Engineer: The target is a DUF930 domain-containing protein from Microvirga, possibly a single domain of it: MTTPMVRFTLATSAFLLCLGSAQAANSRLPAGFMKMEPKTRSLQICNYKGSREIAKEKEYSRLDRVVVDAMSSPTFDRNVISGDGGAFRVRGQWHRLQFKCVLADDNLSATSFTYQVGDIIPEDEWERYGLWR

The starting binder is a nanobody: QVQLVESGGGLVQPGGSLRLSCAASGIDISIAIVGWYRQAPGKQRELVARSKALGGTYYADSVKGRFTISRDNDKSTVYLQMNSLKPEDTAVYYCNIDRGGGSDSPDRNSWGQGTQVTVSS

In silico complex, binder last:
Amino acid sequence: MTTPMVRFTLATSAFLLCLGSAQAANSRLPAGFMKMEPKTRSLQICNYKGSREIAKEKEYSRLDRVVVDAMSSPTFDRNVISGDGGAFRVRGQWHRLQFKCVLADDNLSATSFTYQVGDIIPEDEWERYGLWR
Amino acid sequence: QVQLVESGGGLVQPGGSLRLSCAASGIDISIAIVGWYRQAPGKQRELVARSKALGGTYYADSVKGRFTISRDNDKSTVYLQMNSLKPEDTAVYYCNIDRGGGSDSPDRNSWGQGTQVTVSS
């Protein structure tokens, strides 16, 4: 009545810790990720990294989408991608997003994503920016 | 230096088709937001079609189903295929490419000189 349940709990806890850092970062990338044009691939990397970093704030923990090039093209300077025309969605509302995304040397992951949250984007502007409900 | 040159405009009867081209030099369009705008006499310039590098294509309601924006990154060219043209489509059409640099950059958006499209019966 006492011994088997303790062993399963410990194994499950160790396995969950490994999943939180590495697999989550890679498992959400599109299946054709490595076939994408390298600069376009970098935008996807920054979308993913941004979703993780912005979600750390309690207010935004339920965000479900980041689009770093929603309203304007980002600037590419070596391994740094930055812009003020991004957007993210949380609880059915889109926010303007200013960001700076730094890629790793291999350009297959981001090492940092810093940002500022802007105003709510009015719903009548969403379609023109390729944003959705 | 970025240069955009539109071509393919002209006079066409209602129901006809035209394909506009925008040859871009000095810019990498593979990551750019590209678009077509039009301006009729006495009216403000309006967005017709817009395409992001990652998905997301917009068409004005007045052209949906008739116009198609596309790009060829290898040729550095943006296209607007215009089918079932109407007299209301008469305007100067401008290519636009957003090359980055933030909203405060004076060089962020590049524009061509425009190409005239006239739809007349």
């Amino acid at each position: 009545m006492t011994t088997p349940m303790v062993r399963f709990t410990l194994a499950t806890s160790a396995f969950l810790l490994c999943l939180g850092s590495a697999q989550a970062a890679n498992s959400r990338l599109p299946a054709g990720f490595m076939k994408m044009e390298p600069k376009t691939r970098s935008l996807q990397i920054c979308n993913y990294k941004g979703s993780r970093e912005i979600a750390k704030e309690k207010e935004y923990s339920r965000l479900d989408r980041v689009v770093v090039d929603a309203m304007s093209s980002p600037t590419f300077d070596r391994n740094v991608i930055s812009g003020d025309g991004g957007a993210f969605r949380v609880r059915g509302q889109w926010h303007r997003l200013q960001f700076k995304c730094v890629l790793a040397d291999d350009n297959l992951s981001a090492t940092s994503f810093t940002y500022q949250v802007g105003d709510i984007i009015p719903e009548d502007e969403w379609e023109r920016y390729g944003l959705w409900r | 230096q970025v240069q955009l040159v539109e071509s393919g405009g002209g006079l066409v009867q209602p129901g006809g088709s035209l394909r506009l081209s925008c040859a871009a030099s000095g810019i990498d369009i593979s990551i750019a937001i590209v678009g077509w705008y039009r301006q009729a006499p006495g009216k403000q310039r309006e967005l017709v079609a817009r395409s992001k590098a990652l998905g997301g294509t917009y068409y004005a309601d007045s052209v949906k189903g008739r116009f198609t924006i596309s790009r060829d990154n290898d040729k550095s060219t943006v296209y607007l295929q215009m089918n079932s043209l109407k007299p209301e489509d008469t305007a100067v059409y401008y290519c636009n490419i957003d090359r980055g640099g933030g909203s405060d950059s004076p060089d962020r958006n590049s524009w061509g000189q425009g190409t005239q499209v006239t739809v007349s019966s």

Where do they meet?

Analyst: The site combines the target's helical residues K39, T40, L43 and E127 to Y129 with a loop from D69 to P74 and the strand after it. All three of the binder's CDR loops take part, along with some framework. Numbering runs sequentially along each chain, without an antibody scheme. Every structure and binding outcome here comes from computation, not experiment.

Engineer: What happens with I to K at position 33 and G to L at 102?

Analyst: Predicted binding is much weaker. In CDR1, I33 rests against the target's S72 and S73, while G102 in CDR3 only grazes T75 and D84. Burying a charge or adding bulk could be costly, but the variant has no reliable pose to inspect.

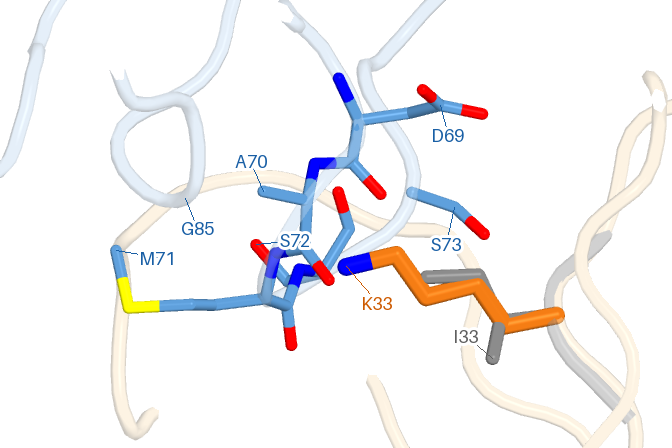
I to K at position 33, overlaid on the earlier pose near target S72 and S73, with the old side chain gray, the new one orange and target residues blue. The close-ups each come from a single predicted structure, whose polar contacts are dashed; some don't hold up in repeat predictions, and the text doesn't count them.

Engineer: And Y to D at position 58, with G to S at both 100 and 101?

Analyst: The calculation strongly disfavors that, and the placement becomes uncertain. Aspartate replaces a CDR2 ring lying against the target's E127 and R128. The serines may also restrict CDR3, where G101 makes a backbone hydrogen bond to target T75. Their effects cannot be separated.

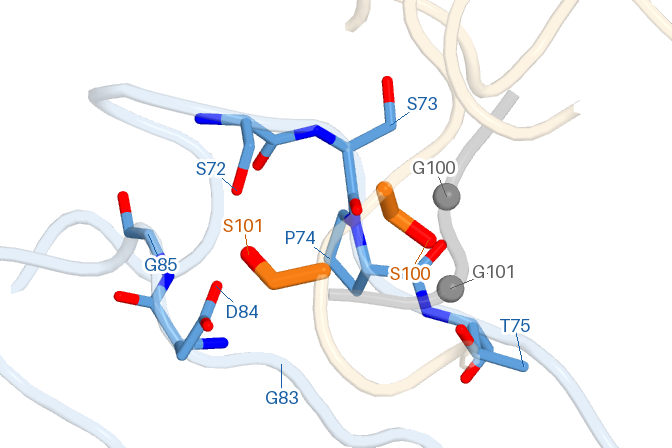
G to S at positions 100 and 101, overlaid on the earlier pose beside target S73, P74 and T75.

Engineer: What about A to F at position 53, D to Q at 98 and R to K at 108?

Analyst: The predicted effect is strongly negative, with no dependable pose. Binder D98 packs on the target's S72 and S73 and hydrogen-bonds to S73, whereas A53 and R108 make only glancing contact. Glutamine might disturb those bonds, or phenylalanine might crowd target L43 and D69.

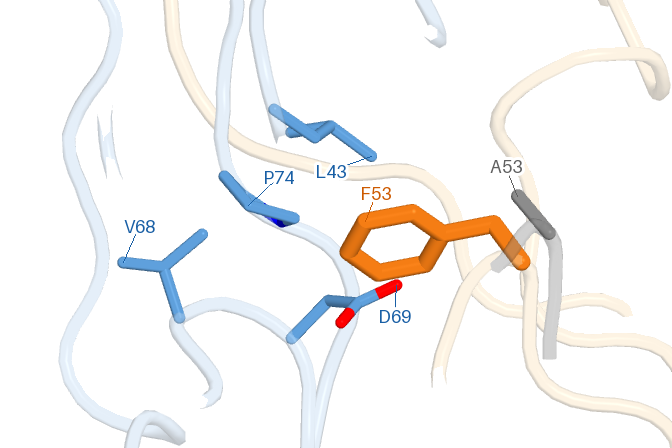
A to F at position 53, overlaid on the earlier pose near target L43 and D69.

Engineer: How about S to N at position 30, I to Y at 31 and G to S at 102?

Analyst: This variant is expected to be a stronger binder and becomes the current lead, with all three mutations. Where S30 only brushed the target, N30 packs on E37 and makes a backbone hydrogen bond to T40. Y31 keeps isoleucine's contacts with target K39 and F76, and S102 stays marginal. A closer CDR1 fit may help, but no single mutation can take the credit.

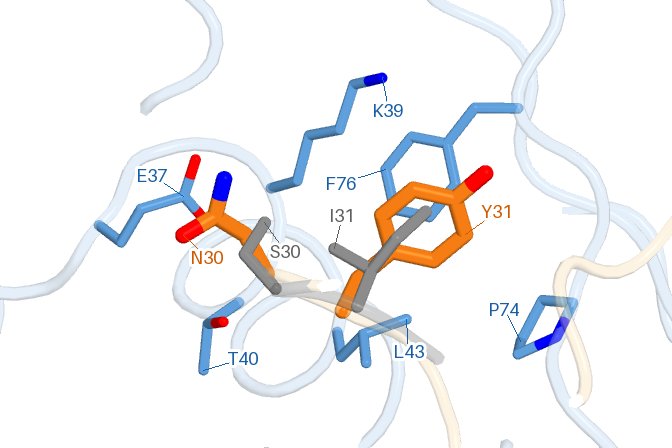
I to Y at position 31 and S to N at 30, with target E37, K39, T40 and F76.

Engineer: What does N to S at position 30 do alongside K to N at 52?

Analyst: Predicted binding is far weaker than for the current lead. S30 keeps asparagine's contacts. In CDR2, K52 packed on target D69 and A70 and bonded to the backbone of Y129; the shorter N52 reaches only D69, with a hydrogen bond. Binder R50 also loses its bond to target R128. The contact changes center on CDR2, though they need not be the cause.

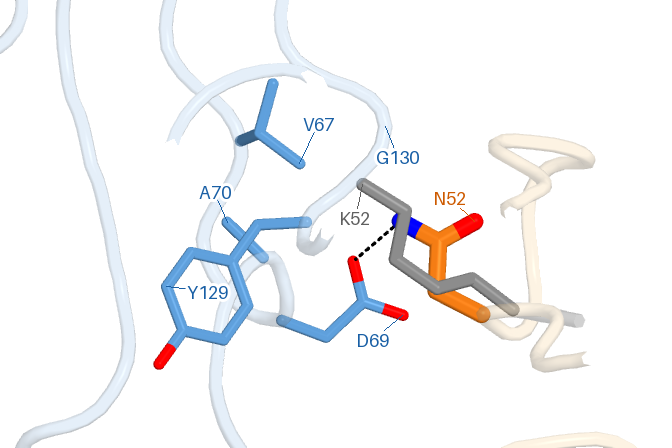
K to N at position 52, with target D69, A70 and Y129.

Engineer: And D to W at position 28?

Analyst: That is heavily disfavored by the calculation. Binder D28 forms a salt bridge with target K39, which a bulky, neutral tryptophan cannot do. No trustworthy pose emerges, but this lone mutation suggests that the charge pair or the smaller size matters.

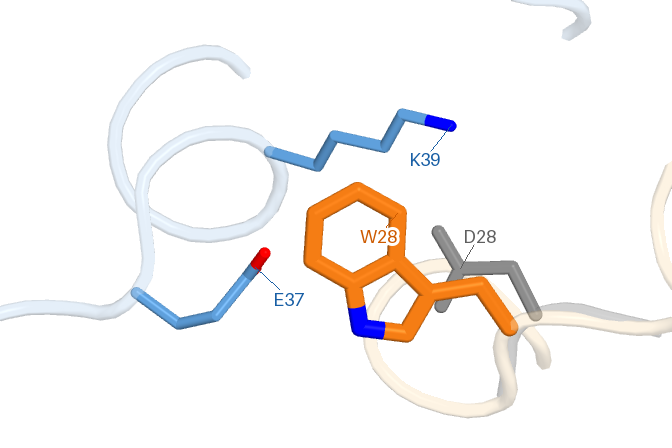
D to W at position 28, overlaid on the earlier pose beside target E37 and K39.

Engineer: What about R to F at position 50 with K to N at 52?

Analyst: A much weaker binder is expected, and its position is unresolved. R50 in CDR2 hydrogen-bonds to the target backbone at A70, M71 and R128 and lies against Y129. Phenylalanine's ring cannot donate those bonds, a plausible cost, although N52 may contribute too.

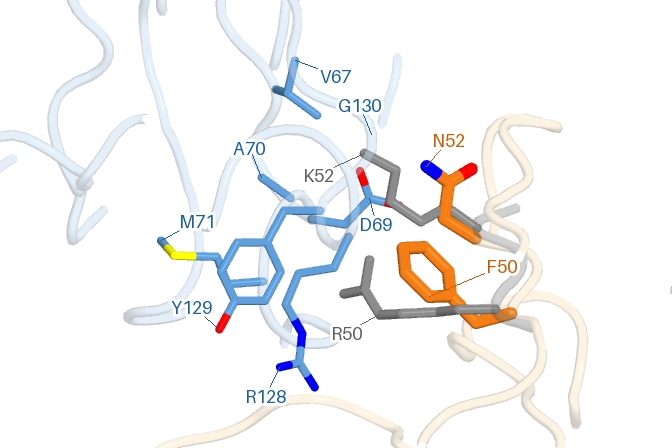
R to F at position 50 and K to N at 52, overlaid on the earlier pose near target A70, M71, R128 and Y129.

Engineer: Suppose we combine N to S at position 30, I to R at 33 and K to N at 52?

Analyst: The predicted effect is sharply negative. The mutations at 30 and 52 already fared poorly together, and adding R33 leaves no credible pose. A long, charged side chain may fit badly where isoleucine meets target S72 and S73.

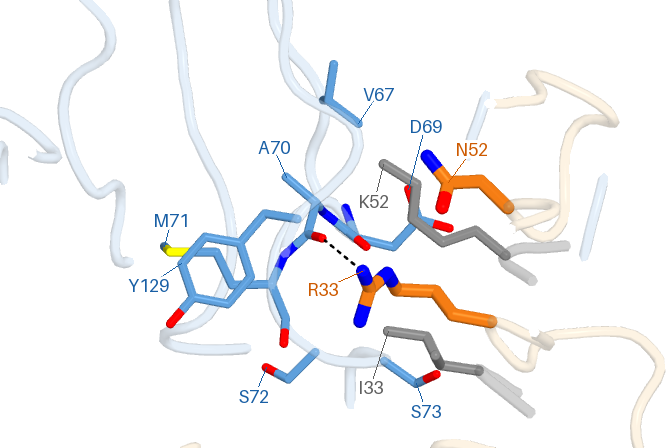
I to R at position 33 and K to N at 52, with target D69, S72 and S73.

Engineer: How does Y to L at position 58 fare?

Analyst: Predicted binding is much weaker, and the docking is uncertain. Leucine is hydrophobic but lacks tyrosine's flat ring and hydroxyl. As this is the only mutation, the target's E127 and R128 seem to prefer that broad aromatic surface.

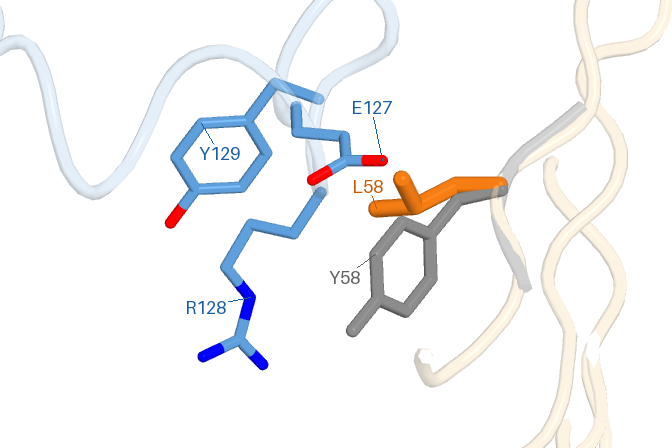
Y to L at position 58, overlaid on the earlier pose beside target E127, R128 and Y129.

Engineer: And Y to L at position 31 with D to R at 98?

Analyst: The calculation strongly disfavors the pair, giving no settled pose. Leucine changes the shape presented to target K39 and F76. Arginine reverses the charge and adds length beside target S72 and S73, where aspartate hydrogen-bonds. Either could be responsible.

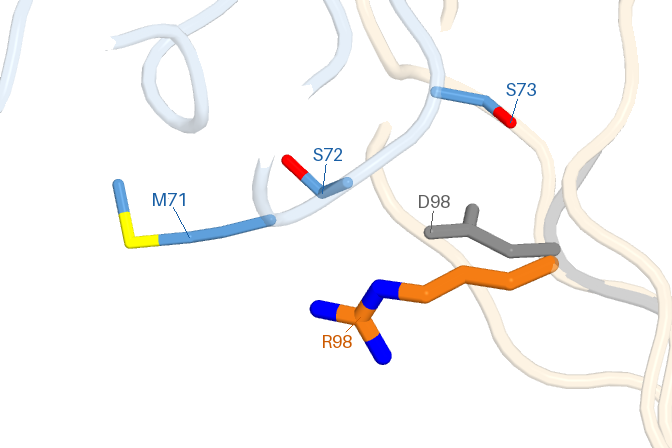
D to R at position 98, overlaid on the earlier pose near target M71, S72 and S73.

Engineer: What about N to S at position 30, Y to F at 31 and K to N at 52?

Analyst: It is expected to bind far more weakly, with no clear placement. F31 keeps the ring that met target K39 and F76, dropping only the hydroxyl. The other two mutations are unfavorable without it, so this says little about phenylalanine.

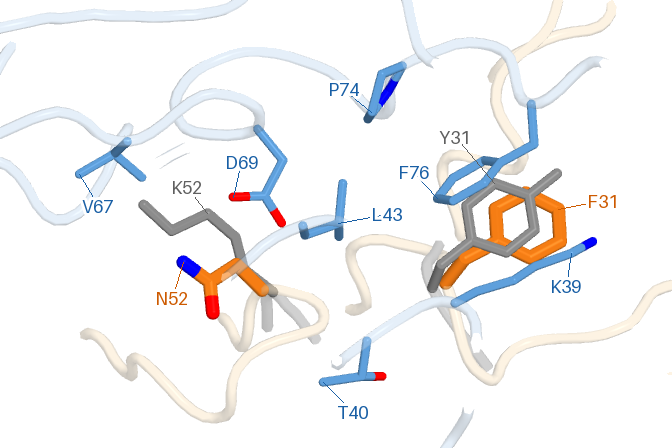
Y to F at position 31 and K to N at 52, with target K39, D69 and F76.

Engineer: Then D to T at position 28, R to Y at 50 and D to E at 98?

Analyst: The predicted effect is large and negative. Threonine cannot form the salt bridge to target K39, tyrosine cannot reproduce arginine's spread of backbone bonds, and glutamate lengthens the acid beside target S73. Without a reliable pose, these remain competing explanations.

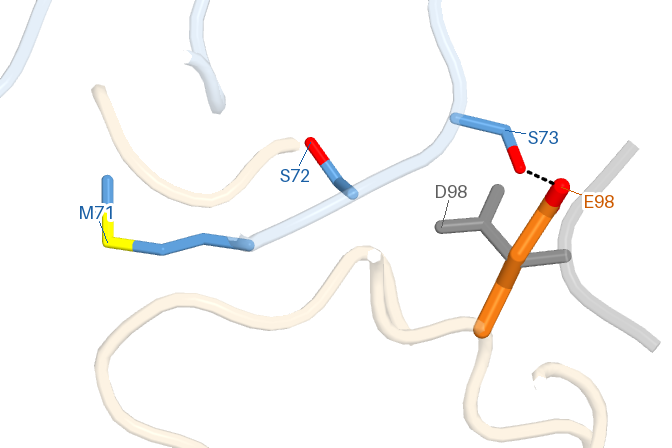
D to E at position 98, with target M71, S72 and S73.

Engineer: What comes of G to T at position 100 and G to D at 101?

Analyst: Predicted binding is far weaker, and the arrangement is in doubt. G100 skims target S73 to T75, and G101 bonds to T75 through its backbone. Glycine permits turns that other residues resist, so the new side chains may distort or crowd CDR3.

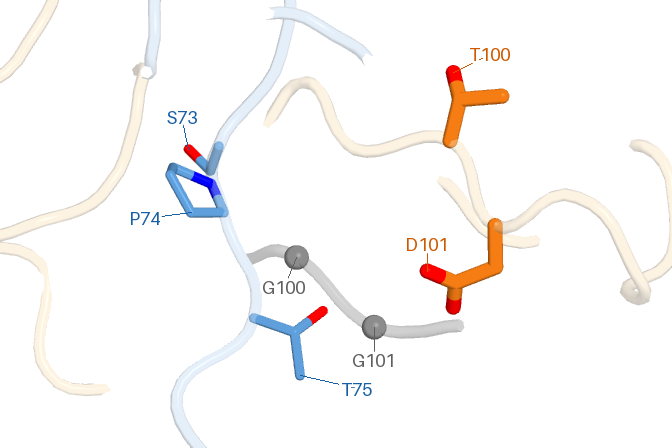
G to T at position 100 and G to D at 101, overlaid on the earlier pose near target S73, P74 and T75.

Engineer: And I to L at position 33 with R to F at 50?

Analyst: That variant is strongly disfavored by the calculation and has no convincing pose. Leucine is a mild change beside target S72 and S73, while phenylalanine again removes R50's hydrogen bonds. I suspect the latter, but neither is isolated.

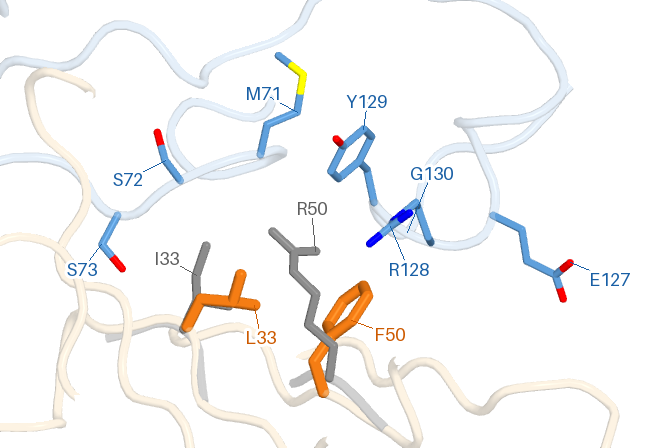
R to F at position 50 and I to L at 33, overlaid on the earlier pose near target M71, S72, S73 and Y129.

Engineer: What about G to V at position 101?

Analyst: It is expected to be a much weaker binder, with an uncertain fit. This mutation alone is enough, which suggests that the turn beside target T75 needs glycine's flexibility or small size. The serine and aspartate variants agree.

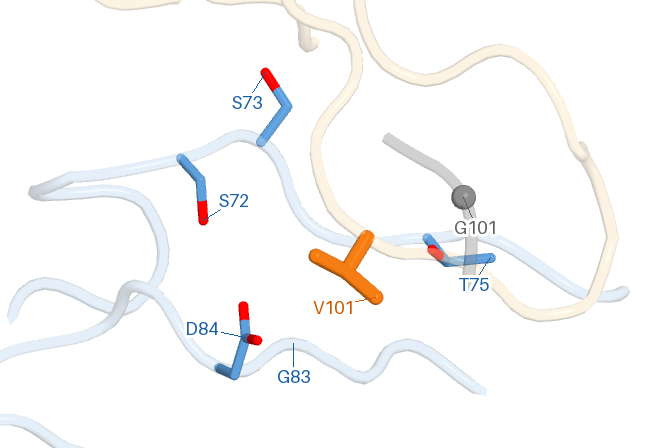
G to V at position 101, overlaid on the earlier pose near target T75 and D84.

Engineer: How about A to K at position 32?

Analyst: Predicted binding is much stronger, and this becomes the current lead. In CDR1, alanine hardly reached target S73, whereas the longer lysine packs against it. Yet binder N30 loses its bond to target T40, and D98 loses one to the S73 backbone. Added packing may help, but the contacts do not explain so large a gain.

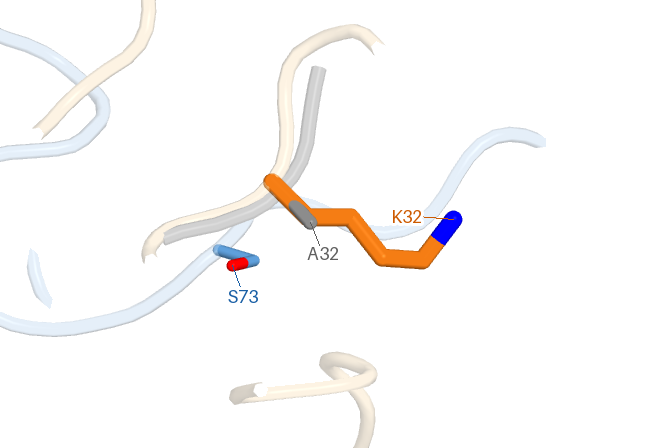
A to K at position 32, with target S73.

Engineer: And Y to I at position 31 with K to P at 52?

Analyst: The calculation favors this over the current lead, so both are kept. The restored I31 packs on target L43 as well as K39 and F76. P52 packs only on target D69, while binder A53 gains a backbone bond to D69, and N30 now bonds to E37 and packs on K39. Proline may stiffen CDR2 helpfully, though its share is unknown.

Binder G101 loses its bond to target T75. The bonds to target Y129 and R128 go too, as they did with N52, so losing them is unlikely to explain that earlier decline alone.

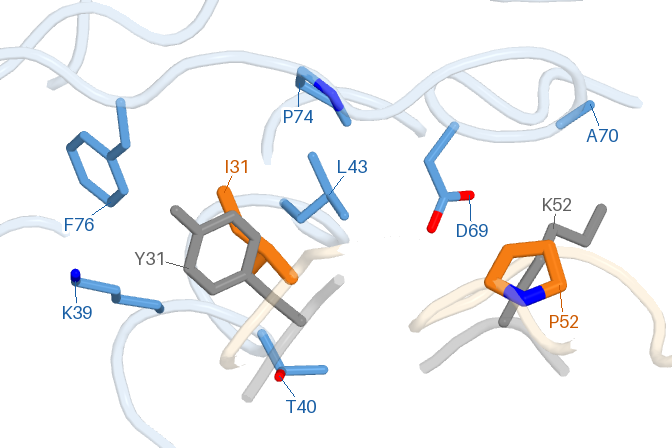
Y to I at position 31 and K to P at 52, with target K39, L43, D69 and F76.

Engineer: Which design is best overall?

Analyst: That last variant, which has a confidently modelled interface and far stronger predicted binding than the start. It carries N30, K32, P52 and S102: QVQLVESGGGLVQPGGSLRLSCAASGIDINIKIVGWYRQAPGKQRELVARSPALGGTYYADSVKGRFTISRDNDKSTVYLQMNSLKPEDTAVYYCNIDRGGSSDSPDRNSWGQGTQVTVSS

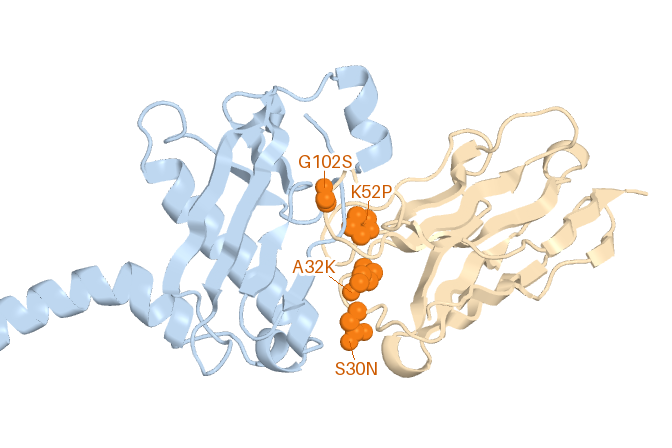
The whole final complex, with the target pale blue, the binder pale orange and side chains that differ from the start as orange spheres.

Engineer: So what does this target want from a binder?

Analyst: The predictions favor a short acid at binder position 28 for target K39, a hydrophobic isoleucine at 31 against L43 and F76, and tyrosine at 58 over E127 and R128. They favor lysine over alanine at 32, for unclear reasons, and glycine at 101.

The target's D69 to S73 loop appears to want close packing and hydrogen bonds. Binder R50 donates to its backbone, I33 and D98 hold S72 and S73, and the CDR2 backbone after P52 bonds to D69. Evidence for these positions comes only from combined mutations.

The predictions argue against tryptophan at 28, leucine at 58 and valine at 101. More tentatively, they discourage aromatics at 50, long basic residues at 33, asparagine at 52 and replacing the aspartate at 98.